# Substitutions in a minibinder against the Neurexin-4 F5/8 type C domain

The target was the F5/8 type C domain of Neurexin-4 from Drosophila melanogaster. Its site spanned strands and loops, with aromatic and other nonpolar side chains lying among charged ones.

Target sequence: CNQPLMERAVLTATSSLTERGPDKARLNGNAAWTPVENTYNHFLTLDLGDPRMVRKIATMGRMHTDEFVTEYIVQYSDDGEFWRSYVNPTSEPQMFKGNSDGNSIHYNVFEVPIIAQWVRINPTRWHDRISMRVELYGC

Starting minibinder, 93 residues: MTNREALRELARRYDLDADDLIRAYERGRGDPREYYRQFKRALDGEGVNFFVDPLKDGRVKMLFTKGDRRPLLVFLDPDDDSRVRIRDLFRDR

The predicted pose of the binder on its target:
């Protein structure tokens, strides 16, 4: 239970700069998703098509730049409308460490796996500009 | 604090109409899915995103974001004002 899950996923976002849309957020790409402004009010939504068990997430910034997310939180949903936060043991949103440059991959493990069809990634800290590529792993 | 006081503070911090938020809370009648629908309606066009998370202890936790304002966690409890609160998501920064 560690296969990439996003091959057939539909990616959407709250906003994006021209040619930096959610479709550019696939991990193997050479661009990234970049929202129109560096604020907390932006997220990337990953519709996996079916409920999946999500064990791990990988992130990268924008290749060959200093634009990357350094911290994010995650939400998930079974119906695309009612969202739950992924929480730490004290029932507070889990702050995940993100990237430290635009090129390197960083992994985070969901110790209690997410079981859901929709996953949202909400950047909470960044260097220079929010820019993100992403992959989910599970079964 | 009361649920109304928490919602007035949210409204103050996000420059929203407090009465609209209070009505959304009242129309939600303690049901997390109905809170989602009512707040979505009340906040349409306000540039606010939010998430609703029912807690095991019966409270409903909501996370709100708006532009560059600090994200806010609001804990609502129809039965116990001592468990109602509003605070910044970022405790230490």
């Amino acid at each position: 239970c560690n296969q990439p899950l996003m091959e057939r996923a539909v990616l959407t976002a709250t906003s994006s700069l021209t040619e930096r849309g959610p479709d550019k957020a696939r991990l193997n790409g050479n661009a990234a998703w970049t929202p129109v402004e560096n604020t907390y009010n932006h997220f990337l939504t990953l519709d996996l098509g079916d409920p999946r068990m999500v064990r791990k997430i990988a992130t990268m910034g924008r290749m060959h730049t200093d634009e990357f997310v350094t911290e994010y939180i995650v939400q998930y949903s079974d119906d695309g409308e009612f969202w739950r936060s992924y929480v730490n043991p004290t029932s507070e949103p889990q702050m995940f460490k993100g990237n430290s440059d635009g090129n390197s991959i960083h992994y985070n493990v969901f110790e209690v796996p997410i079981i859901a069809q929709w996953v949202r990634i909400n950047p909470t800290r960044w260097h220079d500009r929010i820019s993100m590529r992403v992959e989910l792993y599970g079964c | 604090m009361t649920n109304r006081e928490a919602l007035r503070e949210l409204a103050r911090r996000y420059d929203l109409d407090a009465d609209d938020l209070i009505r959304a809370y009242e129309r939600g009648r303690g049901d997390p899915r109905e809170y989602y629908r009512q707040f979505k309606r009340a906040l349409d066009g306000e540039g606010v995103n939010f998430f609703v998370d029912p807690l095991k202890d019966g409270r409903v936790k909501m996370l709100f974001t708006k532009g560059d304002r600090r994200p806010l966690l609001v804990f609502l409890d129809p039965d116990d004002d001592s468990r109602v609160r509003i605070r910044d998501l970022f405790r230490d920064r």

All structures and binding outcomes below were predicted by computation, and none was measured. Each mutant carried substitutions in the binder and was compared with the baseline, the best design up to that point.

## Mutant 1

Asp53Thr + Gly67Thr + Phe90Tyr gave a large predicted loss. In the starting binder, Asp53 formed a salt bridge with target Arg84, Gly67 shared a backbone hydrogen bond with target Tyr40, and Phe90 lay against target Tyr40, Met95 and Thr124. The mutant could not be placed reliably, and no single substitution could be blamed.

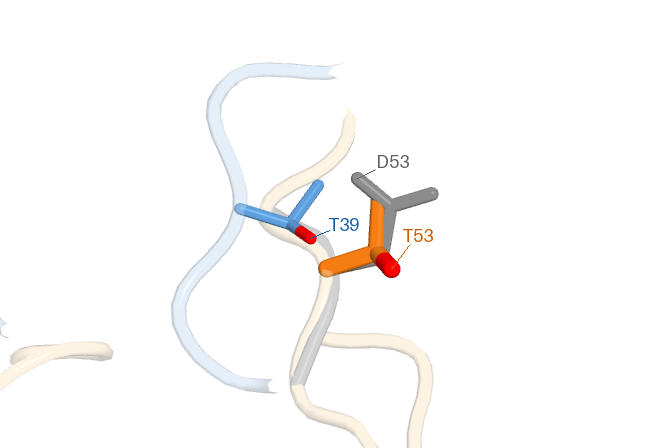
Asp53Thr is shown with target Thr39 and the old binder overlaid on the new pose, with the old side chain gray, the new one orange and the target blue. Here and below, any dashes link polar atoms that lie close in one sampled model; the text goes by what most predictions agree on, which may be fewer bonds.

## Mutant 2

Tyr36Phe left predicted binding about unchanged and was not kept. Removing the hydroxyl from this helix 3 residue cost a hydrogen bond to the backbone of target Glu81, but the ring rested against target Glu81 and Phe82. The hydroxyl thus appeared dispensable in this background.

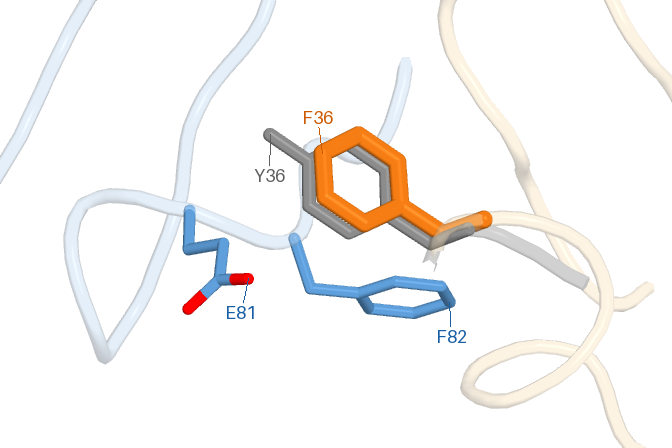
Tyr36Phe is shown with target Glu81 and Phe82.

## Mutant 3

Phe51Asn + Gly67Asp + Phe90Tyr was less likely to bind, by the model. The ring of binder Phe51 had covered target Phe43, Gln75, Trp83 and Arg120, while the other two loop positions had engaged target Tyr40. No dependable arrangement of the complex emerged, so the cause remained unresolved.

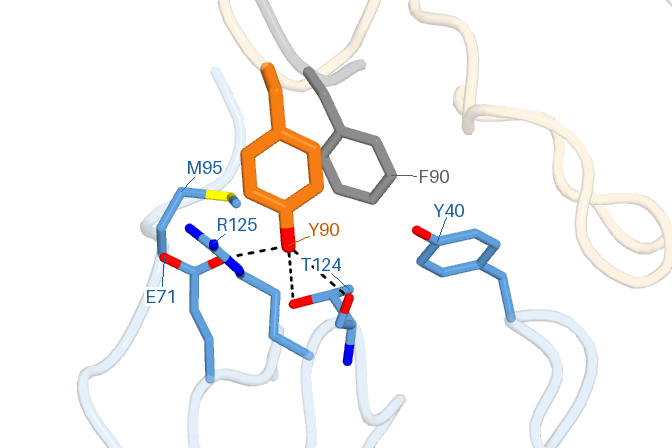
Phe90Tyr is shown with target Tyr40, Glu71, Met95, Thr124 and Arg125.

## Mutant 4

Phe51Pro came out ahead in the prediction and became the baseline. Proline kept contact with target Gln75 and Trp83, gave up Phe43 and Arg120, and reached Arg84. Elsewhere, binder Lys40 gained a salt bridge to target Glu81 and binder Asp53 a hydrogen bond to the backbone of target Ser85, although some packing on target Phe82 was lost. Proline restricts the backbone and may have steadied the loop leading into strand 1.

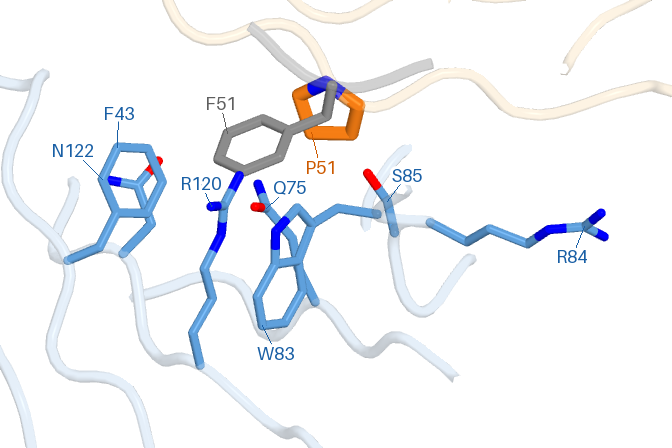
Phe51Pro is shown with target Phe43, Gln75, Trp83, Arg84 and Arg120.

## Mutant 5

Pro51Gln + Thr65Ile + Gly67Asp was predicted to impair binding. Binder Gln51 made hydrogen bonds to target Gln75 and Arg120, and binder Asp67 preserved the backbone bond with target Tyr40. However, isoleucine could not replace the hydrogen bond from binder Thr65 to target Asn41, and binder Val52 lost its backbone pairing with target Trp83. Removing the proline may have loosened that neighboring strand, but its effect was not isolated.

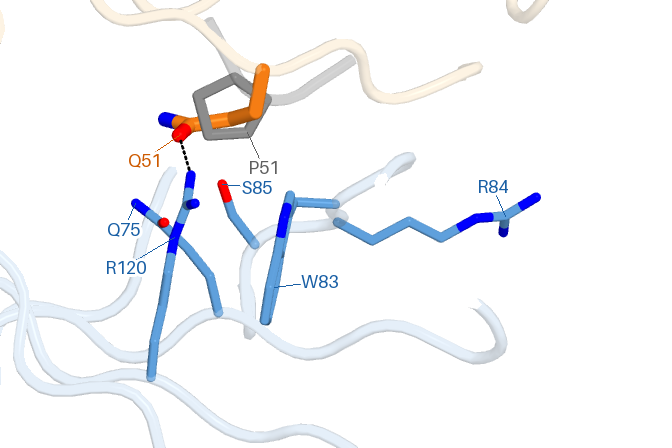
Pro51Gln is shown with target Gln75, Trp83, Arg84, Ser85 and Arg120.

## Mutant 6

Phe90Thr produced a predicted loss. Threonine still touched target Tyr40 but no longer reached Met95 or Thr124. This loop position probably needed a large nonpolar side chain to span the patch.

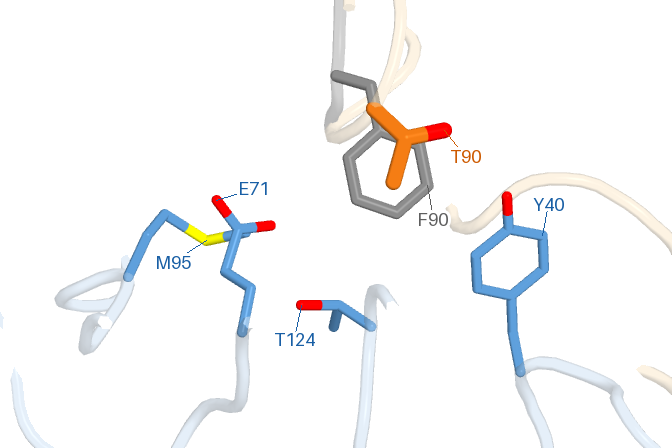
Phe90Thr is shown with target Tyr40, Glu71, Met95 and Thr124.

## Mutant 7

Leu63Ser + Gly67Asp + Phe90Tyr came out far behind in the prediction. Binder Leu63, on strand 2, had only grazed target Ile73, Gln75 and Pro93, and the mutant had no reliable placement. As in mutants 1 and 3, that uncertainty accompanied Phe90Tyr together with a replacement of Gly67, so their effects could not be separated.

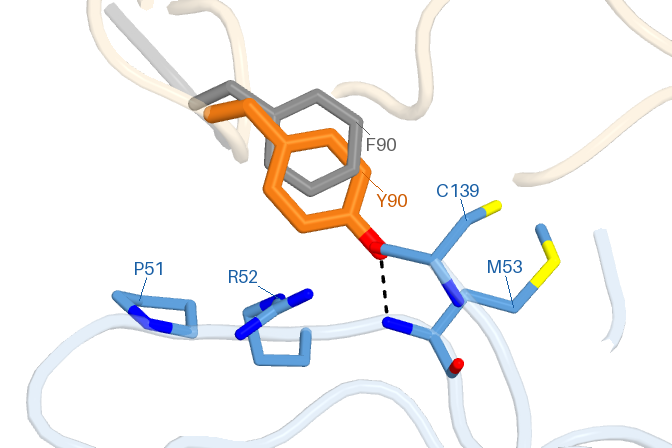
Phe90Tyr is shown with target Pro51, Arg52, Met53 and Cys139, with the old binder overlaid on the new pose.

## Mutant 8

Asn49Glu came out level in the prediction, and the baseline stood. This loop residue stayed against target Phe43 and exchanged a hydrogen bond with target Asn41 for a salt bridge with target Arg120. The new charge pair may only have offset what was lost.

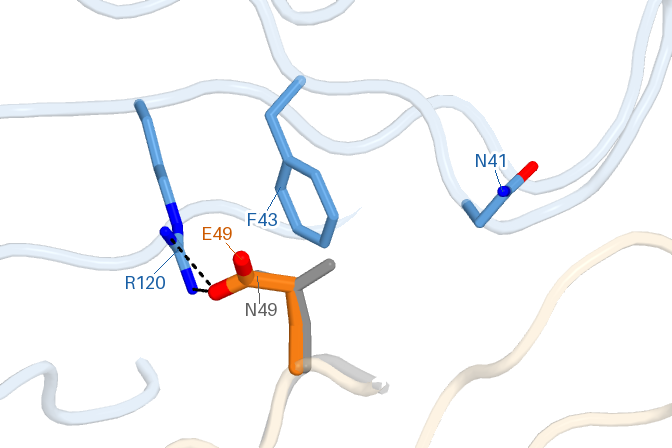
Asn49Glu is shown with target Asn41, Phe43 and Arg120.

## Mutant 9

With Val52Asp, the design was less likely to bind, by the model. The strand 1 backbone still paired with target Trp83, but the side chain no longer lay against target Phe82. A carboxylate was probably a poor replacement for valine beside an aromatic ring, and aspartate is also less suited to strands.

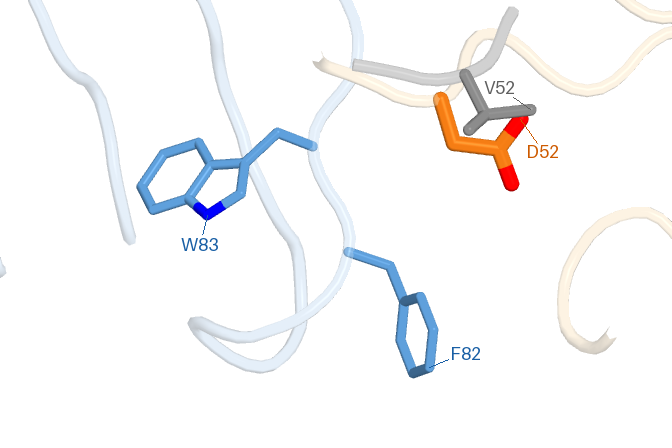
Val52Asp is shown with target Phe82 and Trp83.

## Mutant 10

Asn49Asp was predicted to improve binding and was carried forward. Like glutamate, aspartate kept contact with target Phe43 and traded the hydrogen bond to target Asn41 for a salt bridge to target Arg120. Both mutants also restored the salt bridge from binder Asp53 to target Arg84. Charge alone therefore did not explain the gain, and the shorter side chain may have fitted with less disturbance.

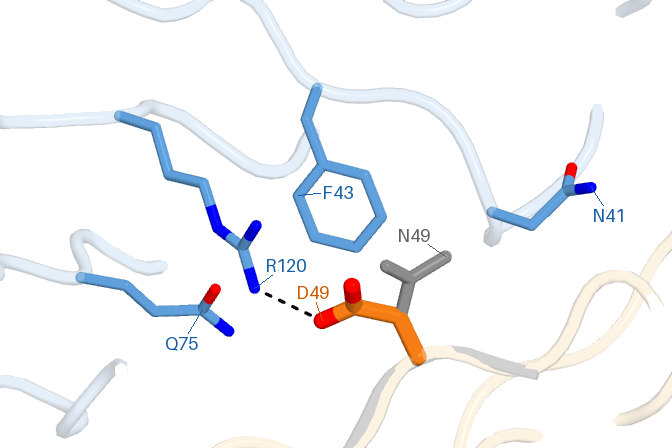
Asn49Asp is shown with target Asn41, Phe43, Gln75 and Arg120.

## Mutant 11

Asp44Ala + Asp53Asn + Ile86Phe brought a predicted gain, and all three entered the baseline. On strand 1, binder Asn53 gave up the salt bridge to target Arg84 but still lay against target Arg84 and Ser85, hydrogen bonding to the latter's backbone. Binder positions 44, in a loop, and 86, on strand 4, had no persistent target contact before or after. The contacts did not account for the improvement.

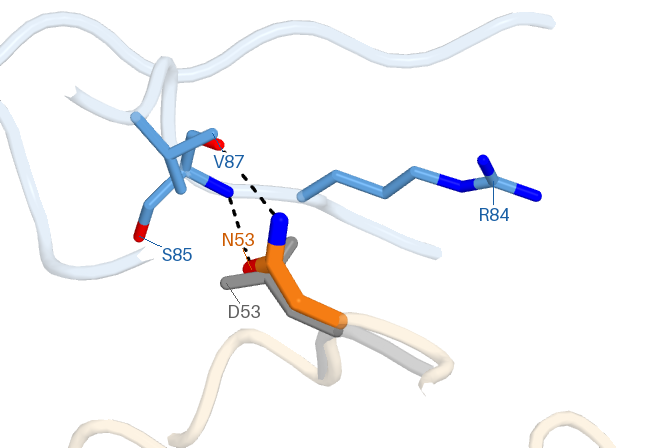
Asp53Asn is shown with target Arg84, Ser85 and Val87.

## Mutant 12

Pro54Asp + Asp68Leu + Phe90Met was predicted to impair binding severely. Binder Asp54 added a salt bridge to target Arg84, and binder Leu68 maintained contact with target Thr39. Binder Met90 lacked the ring's contact with target Met95, however, and binder Tyr36 and Lys40 lost polar interactions with target Glu81. Poorer packing at position 90 or removal of a rigid proline could have contributed.

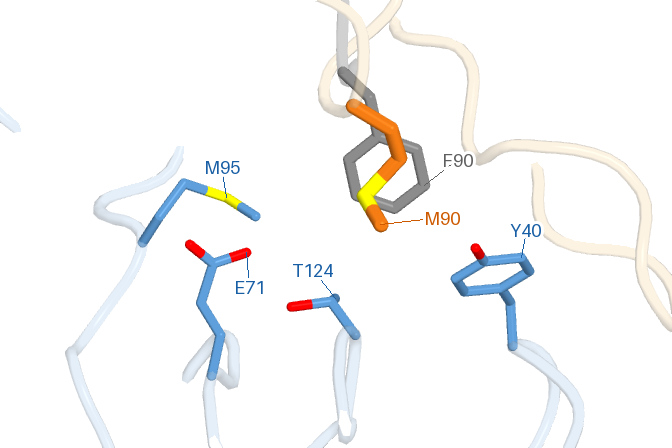
Phe90Met is shown with target Tyr40, Glu71, Met95 and Thr124.

## Mutant 13

Arg87Asp alone caused a large predicted loss. The strand 4 arginine had formed a salt bridge with target Glu92, and the mutant could not be positioned with confidence. Reversing the charge probably turned attraction into repulsion.

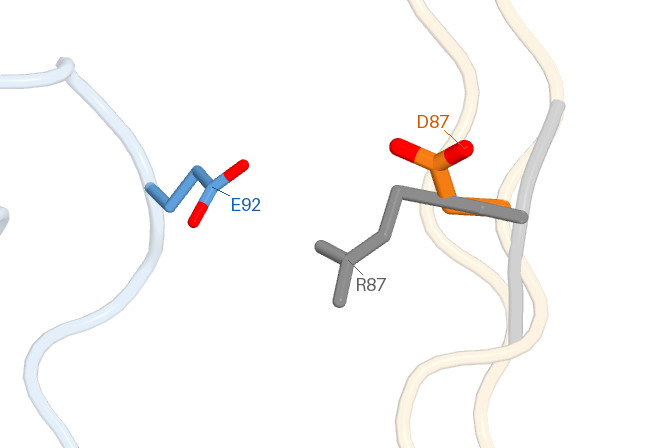
Arg87Asp is shown with target Glu92.

## Mutant 14

The reversion Asp49Asn made little difference to the prediction, so aspartate stayed. Asparagine remained against target Phe43 and replaced the salt bridge to target Arg120 with a hydrogen bond, while binder Gly47 and Thr65 gained hydrogen bonds to target Asn41. These may have compensated, suggesting that aspartate's earlier advantage depended on the surrounding sequence.

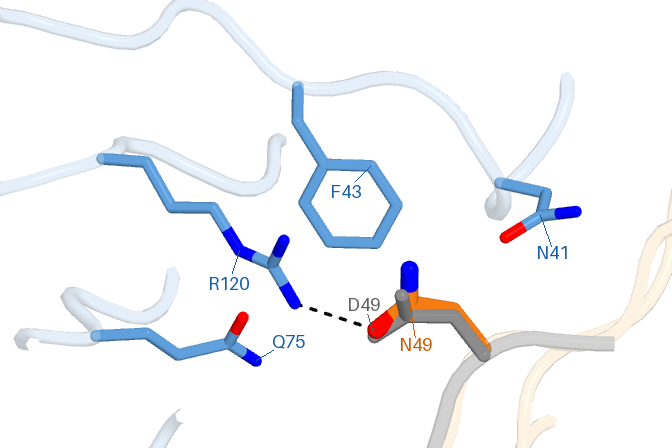
Asp49Asn is shown with target Asn41, Phe43, Gln75 and Arg120.

## Mutant 15

Arg70Pro made the design far less likely to bind, by the model. Binder Arg70 had only brushed target Tyr40, and the mutant gave no trustworthy complex, so contacts explained little. A proline next to binder Pro71 may have distorted the loop.

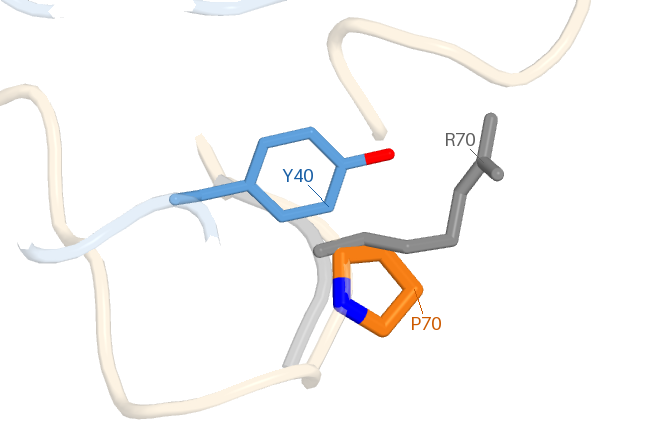
Arg70Pro is shown with target Tyr40.

## Final design and target preferences

The best design was mutant 11, which carried Asp44Ala + Asn49Asp + Phe51Pro + Asp53Asn + Ile86Phe. It came out far ahead of the start in the prediction, with a confidently modelled interface.

Final sequence: MTNREALRELARRYDLDADDLIRAYERGRGDPREYYRQFKRALAGEGVDFPVNPLKDGRVKMLFTKGDRRPLLVFLDPDDDSRVRFRDLFRDR

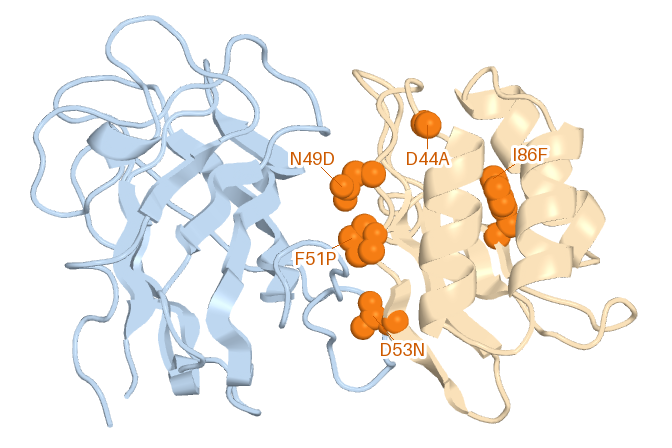
The final complex is shown with the target pale blue, the binder pale orange and the side chains that differ from the start as orange spheres.

The predictions favored a binder that combined nonpolar packing with matched charges. Along the target's Phe82 to Ser85 loop, they favored proline at binder position 51 and valine at 52, with the strand backbone paired to target Trp83. Phenylalanine at binder position 90 best covered target Tyr40, Met95 and Thr124. Arginine was preferred at binder position 87, opposite target Glu92, and a short polar residue at 49, opposite target Arg120, where aspartate matched or exceeded asparagine. Binder Arg33 and Lys40 also paired with target Asp79 and Glu81, though neither was varied.

Single substitutions argued against aspartate at binder positions 52 and 87, a small polar residue at 90, and proline at 70. Tyrosine or methionine at 90 and replacements of binder Gly67 were disfavored only in combinations, so the predicted case for avoiding them was less certain.